Researcher: The target is Tum1, a probable 3-mercaptopyruvate sulfurtransferase from Schizosaccharomyces pombe. Its sequence is: MFSVGKKISFILPIKGVLQKLKDNAQKTVLLDATWYLPTDTKNGKKEYLESRLPGAQYFDIDEAKDHKNPLPHMLPPADEFASYVGKLGIDRNTNVIIYDRKGFFSSPRVFWTFKVFGHEHVFLFPNAFNAWKTEGLELETGEPRTPKPVVYEGAKLNKDLVASFDDIVKVIESPDAAGVHIVDARAHERFLGNVPESRPGLASGHIPTSINIPFTETTAAGITAPKPEEDLEKVFSSHGLTDKSVPIITSCGSGVTASVLFAALKECGFKDVRVYDESWSGYGKRANEDSSLLATGP

The starting design is an 80-residue minibinder: DKYVRIRISGVDPELLRKFAEEVQRIAEKYGVKVEIYVDGDTIEITLRGLSEDTAEWLILQLRFLAYELGIKVEVEFRKE

Here is the predicted structure of the unmutated complex.
Amino acid sequence: MFSVGKKISFILPIKGVLQKLKDNAQKTVLLDATWYLPTDTKNGKKEYLESRLPGAQYFDIDEAKDHKNPLPHMLPPADEFASYVGKLGIDRNTNVIIYDRKGFFSSPRVFWTFKVFGHEHVFLFPNAFNAWKTEGLELETGEPRTPKPVVYEGAKLNKDLVASFDDIVKVIESPDAAGVHIVDARAHERFLGNVPESRPGLASGHIPTSINIPFTETTAAGITAPKPEEDLEKVFSSHGLTDKSVPIITSCGSGVTASVLFAALKECGFKDVRVYDESWSGYGKRANEDSSLLATGP
Amino acid sequence: DKYVRIRISGVDPELLRKFAEEVQRIAEKYGVKVEIYVDGDTIEITLRGLSEDTAEWLILQLRFLAYELGIKVEVEFRKE
């Protein structure tokens, strides 16, 4: 039997995006969150400067970070987040619609970042460029539009969406009592410990008790879009994730693809999902120095 | 009656088969009738028995599927 009531989705099709862009009662800002691995020949900011969805601002994951932390992509302090997004013309009441050129790769990280700092009017637009062109809409080229800076008030880190290393340790020390699933979004061979990590000083393997769901299992056509919710539920249930009230912590290499799983789990109605922001970049160093923190194999 | 028509040409036959199979699966989910015509390397799929709201949503899903498979499609919606 079906449950009654409409599900509110933060993943918008083009029609929903256009509807919000036309709404004069509430400001909407499009964010291009395109990001590529440092080893990629492509550059997201360069692509943004060449073309973008009309009026889109660029959100630079490598700029909007904790510059005092040597780990990659760590969340910025709340006041620095507020300053950063305020310069993009975003206040707390602004609808923020986030896309990336790969489709559904780096935009969930930015979505999570907004949620972490209490921004509730935030949405994902997967497959944005193809959907835009299919509707017969033009891209914007030339010099990007300059937003009018605003003050962003009330940014505060929501600890319910972020897991720390200490949170991970509590789970692995008492897995039955913790009742938390740790889910690793990395490729299977990295999880198994079968390939070396690209950065020196990181152990090869995974967090004890964790399960592996490579993030590409939740996406379609590579990484252009998430799978439909029905298929996402099959993916998660095949890995033993059926009780939507059980807490989940997602992890990956540096927190980007863990956020893909975050978005997919939330879309399926999982109620308590956190991202381990350090991910393997931080944990792998500790595990290299303390083998009790390291697991390998299935 | 309302219908959605999809035209695809110049695409690998195996990819066309995968697209057509998925279109049929989506159509069954919504109780929509499917007609498929093949003319050389062109396939025309017509979906019937749908409301305007269902048609709009189906068009978005079909364009998304086409993007996932890397195929170019022409999609139209008409009322009879």

What is the site like?

Modeller: It consists mostly of loops, with a few helical residues, and mixes nonpolar and charged side chains. All structures and binding changes here are computed, not measured, and reflect how a structure prediction model rates each variant's interface.

Researcher: What do R25→N, R63→S, E68→D and L69→M do for the binder?

Modeller: Predicted binding stays just as poor. The mutations remove an arginine from each helix and, in helix 2, shorten an acid and make a nonpolar side chain more flexible. Neither version is placed reliably on the target, so the starting design stays.

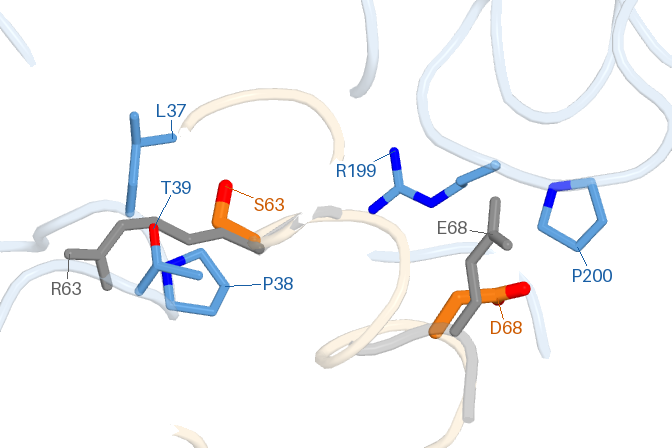
Binder mutations E68→D and R63→S, with the old binder laid onto the new pose, old side chains gray, new ones orange, and target L37, P38, T39, R199 and P200 blue. In every panel, a dashed line is a polar contact in that particular model; the description keeps to bonds found in a majority of the models.

Researcher: And E22→Y, D53→L and Q61→E?

Modeller: This design is no more likely to bind, by the model. Replacing an acid in each helix with a more hydrophobic residue, while adding an acid to helix 2, leaves the placement uncertain. Nothing is kept.

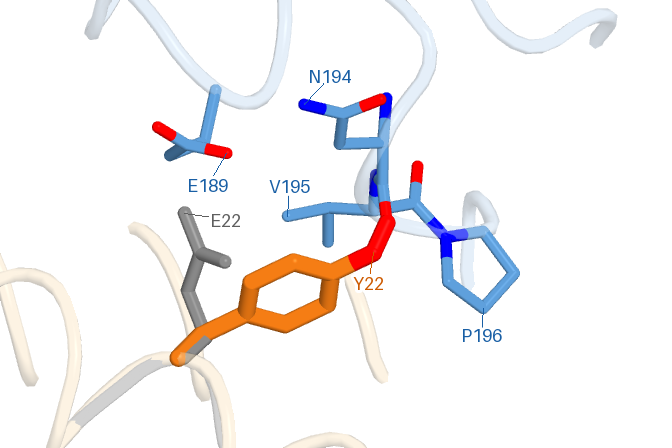
Binder E22→Y with target E189, N194, V195 and P196, the old binder overlaid on the new pose.

Researcher: What about K29→I, R63→L and E68→F?

Modeller: The prediction is as poor as before. Three charged helical residues become hydrophobic, but the extra nonpolar surface yields no dependable interface. The starting design remains the best so far.

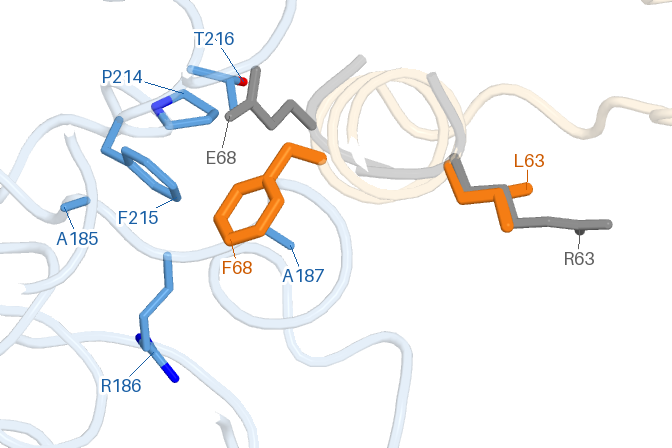
Binder E68→F and R63→L with target R186, A187, F215 and T216, the old binder overlaid on the new pose.

Researcher: How do K18→R, E22→M and Q61→E fare?

Modeller: Again, predicted binding is no better, and they are dropped. Helix 1 keeps a positive charge and loses an acid, while helix 2 gains one. There are still no trustworthy contacts to interpret.

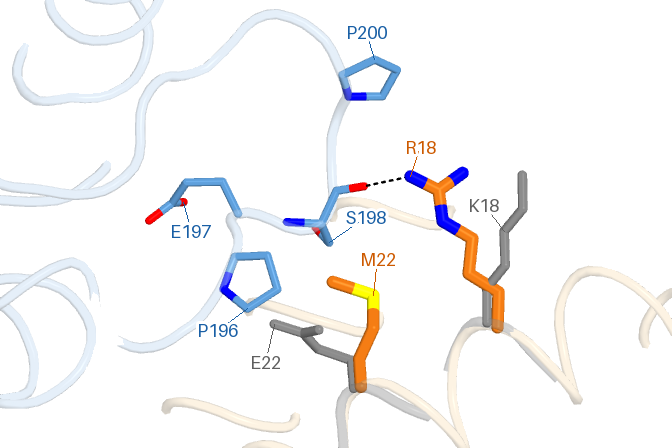
Binder E22→M and K18→R with target P196, E197, S198 and P200, the old binder overlaid on the new pose.

Researcher: What happens with Q24→I, L60→F, Q61→E and F64→W?

Modeller: The design is predicted to bind better, and all four carry forward. Helix 1 gains an isoleucine, and helix 2 gains an acid and two enlarged, aromatic side chains about a turn apart. Those rings may offer a broader packing surface, but the placement remains uncertain and no single mutation can take the credit.

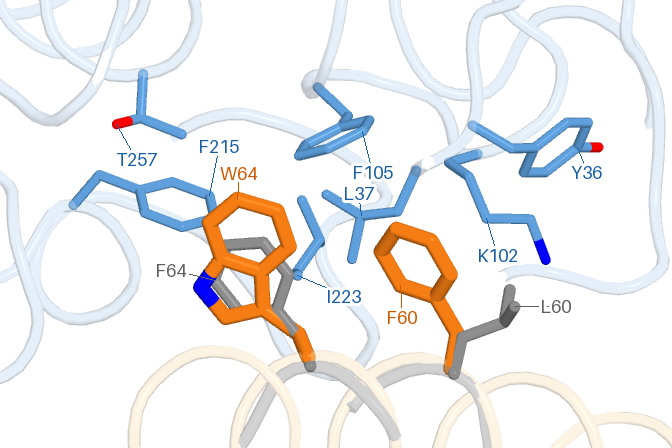
Binder F64→W and L60→F with target L37, K102, F105 and F215, the old binder overlaid on the new pose.

Researcher: On that background, what does V11→I do?

Modeller: It makes little difference to predicted binding. Adding one carbon to this loop residue leaves the binder's placement unresolved, so valine stays.

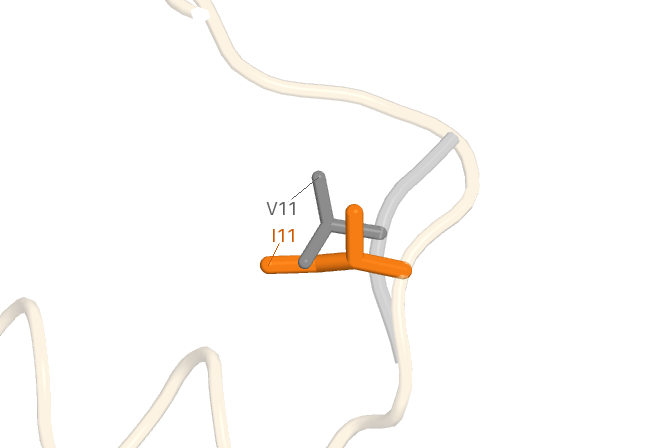
Binder V11→I, with no target residue near enough to draw.

Researcher: And D53→E with G70→D?

Modeller: By the model, binding is about as likely as for the best design so far. A longer acid in helix 2 and an acid replacing a flexible loop glycine do not settle the pose. Neither is kept.

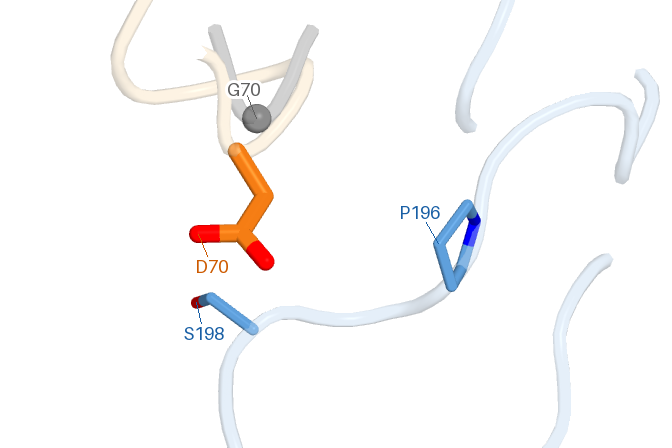
Binder G70→D with target P196 and S198.

Researcher: What comes of D12→N and L69→M?

Modeller: The model makes this design more likely to bind, and it becomes the best so far. The binder now has a credible pose, with M69 in helix 2 resting against target E189. Its loop residue N12 makes no lasting contact. That suggests a role for methionine, although losing the charge at 12 could also matter, and L69→M brings no gain in its earlier combination.

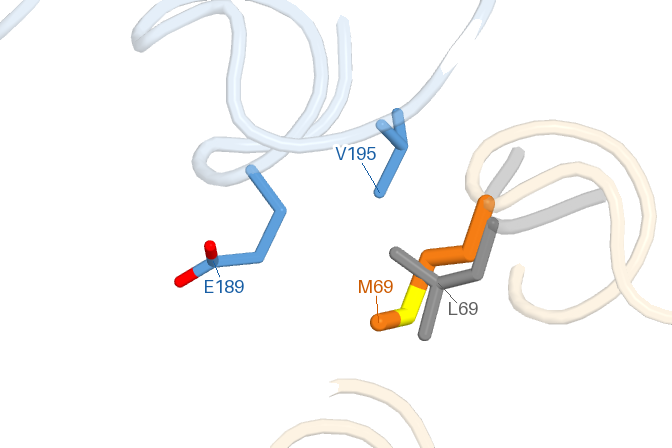
Binder L69→M with target E189 and V195.

Researcher: How about Y30→Q and R63→T?

Modeller: Predicted binding is far worse, so both are discarded. Before the change, Y30 in helix 1 lies against target A221 and G222 and hydrogen-bonds to the G222 backbone, while R63 in helix 2 only grazes target L37. Afterwards, the binder has no reliable placement. Losing the tyrosine's ring and hydroxyl is a plausible cause, but threonine, which suits helices poorly, may contribute.

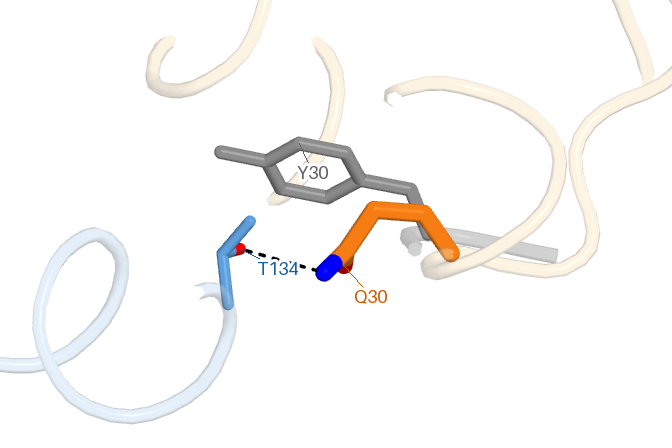
Binder Y30→Q with target T134, the old binder overlaid on the new pose.

Researcher: What do N12→D, T54→L, E61→Y and M69→L give?

Modeller: A design predicted to bind far better, which becomes the best so far. In helix 2, E61 only brushes target T216 and G222, whereas Y61 packs against T216. L69 keeps methionine's contact with target E189 and adds V195. L54 just reaches target G222, where T54 has no steady contact, and position 12 stays unengaged.

The pose also shifts. Binder W64 gains target R186 and A187, and binder W57 trades target T224 for A221, while binder Y30 loses its packing and hydrogen bond with target G222. Since 12 and 69 simply revert, the new chemistry is at 54 and 61. The tyrosine ring covering the target's threonine seems the likelier contributor, but it is not tested alone.

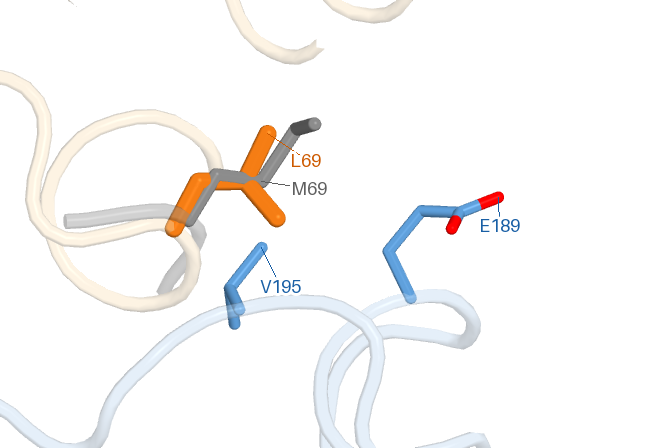
Binder M69→L with target E189 and V195.

Researcher: From there, what about E22→L and L54→T?

Modeller: That design is less likely to bind, by the model, and is set aside. Position 22 in helix 1 has no steady target contact either way. T54 loses leucine's light touch on target G222, and binder W57 loses G222 too. The branched threonine may unsettle this part of helix 2, though an indirect effect of L22 is possible.

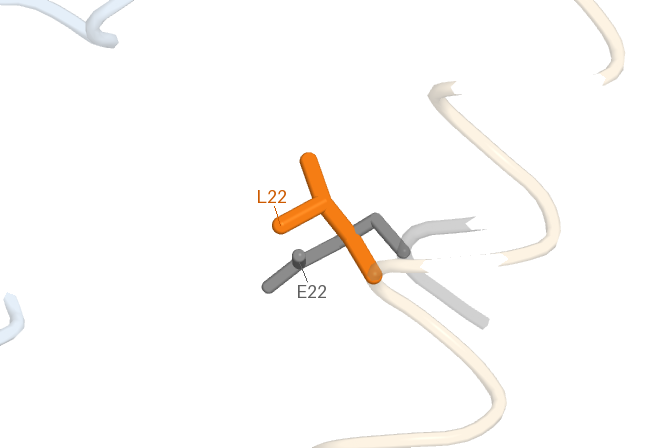
Binder E22→L, with no target residue near enough to draw.

Researcher: And Y61→Q with E68→M?

Modeller: It is predicted to bind far worse, and neither mutation is kept. In the best design so far, binder Y61 sits against target T216. Binder E68 packs against target R186, A187 and R190, hydrogen-bonds to the A187 backbone and forms a salt bridge with R190. With both helix 2 residues replaced, the pose becomes uncertain. Methionine cannot make that salt bridge and glutamine lacks the ring, so either loss, or both, could be responsible.

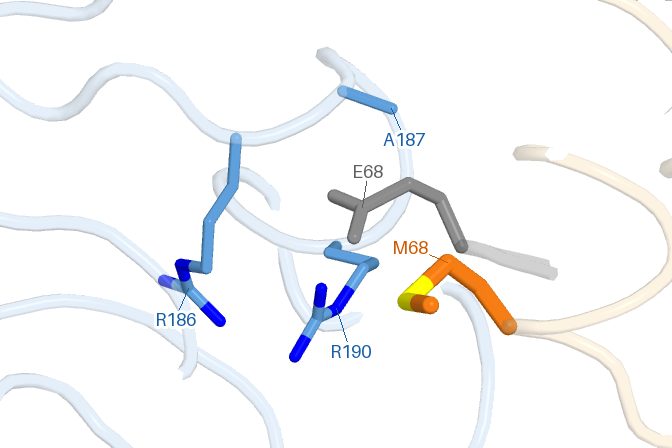
Binder E68→M with target R186, A187 and R190.

Researcher: What do K29→E and G40→N do?

Modeller: Predicted binding hardly changes, so they are not adopted. Neither the helix 1 position, whose charge reverses, nor the loop position engages the target before or after. Binder L54 gains packing on target G222, while binder L69 loses target V195.

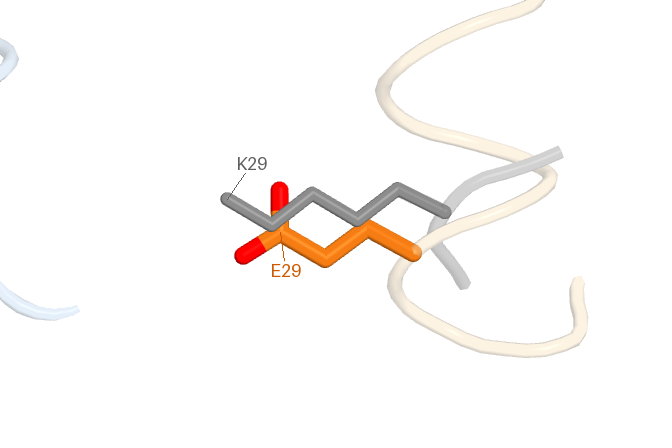
Binder K29→E, with no target residue near enough to draw.

Researcher: How do T42→K and L54→E compare?

Modeller: The model finds binding about equally likely, and the best design so far stands. Position 42 in strand 3 stays out of contact, and E54 gives up the slight touch on target G222. Binder W57 exchanges target A221 for I223, and binder W64 loses target R186. Position 54 therefore seems not to need a hydrophobic residue. Glutamate and leucine both suit helices better than threonine, which could account for the pattern.

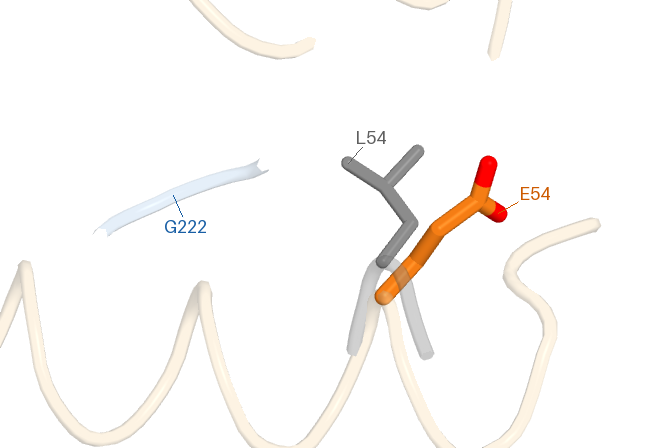
Binder L54→E with target G222.

Researcher: And E44→T?

Modeller: The binding prediction is essentially unchanged, so E44 stays. Neither side chain holds a target contact from this strand 3 position. Binder L69 again loses target V195 without apparent cost.

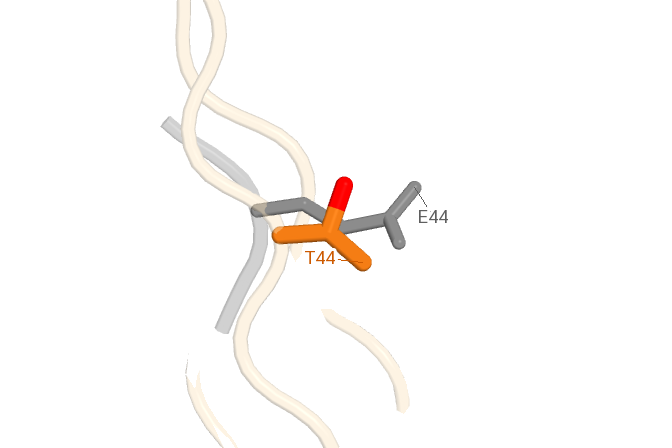
Binder E44→T, with no target residue near enough to draw.

Researcher: Which design is best overall?

Modeller: The one that differs from the start by Q24→I, T54→L, L60→F, Q61→Y and F64→W. It is predicted to bind far better than the starting design, with moderate confidence in its interface. Its sequence is: DKYVRIRISGVDPELLRKFAEEVIRIAEKYGVKVEIYVDGDTIEITLRGLSEDLAEWLIFYLRWLAYELGIKVEVEFRKE

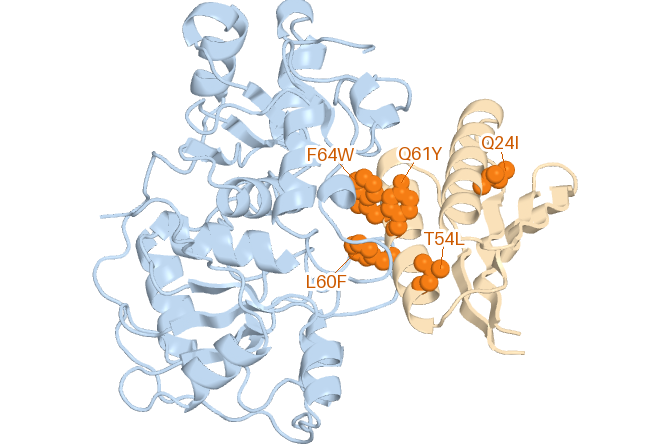
The final complex, with the target pale blue, the binder pale orange and side chains that differ from the start as orange spheres.

Researcher: So what does this target want from a binder?

Modeller: The predictions favor an aromatic face on binder helix 2. Its W57 meets target A221 and G222, F60 meets target K102, F105 and F215, and Y61 meets target T216. Binder W64 spans target L37, R186, A187, F215 and T216, while binder Y67 covers target L37, P38 and T39.

Beside those rings, they favor an acid at binder 68, paired with target R190 and the A187 backbone, and a nonpolar side chain at 69 against target E189. Helix 1 adds L15 against target V195, a salt bridge from K18 to target E189, and Y30 against target A221. None of these positions is varied alone, so their individual worth is inferred.

The predictions argue against trading Y30 or Y61 for glutamine, removing the charge at 68, or putting threonine at 54 or 63, though each warning comes from paired mutations. Changes at binder 29, 40, 42 and 44, which make no steady contact, offer no predicted gain.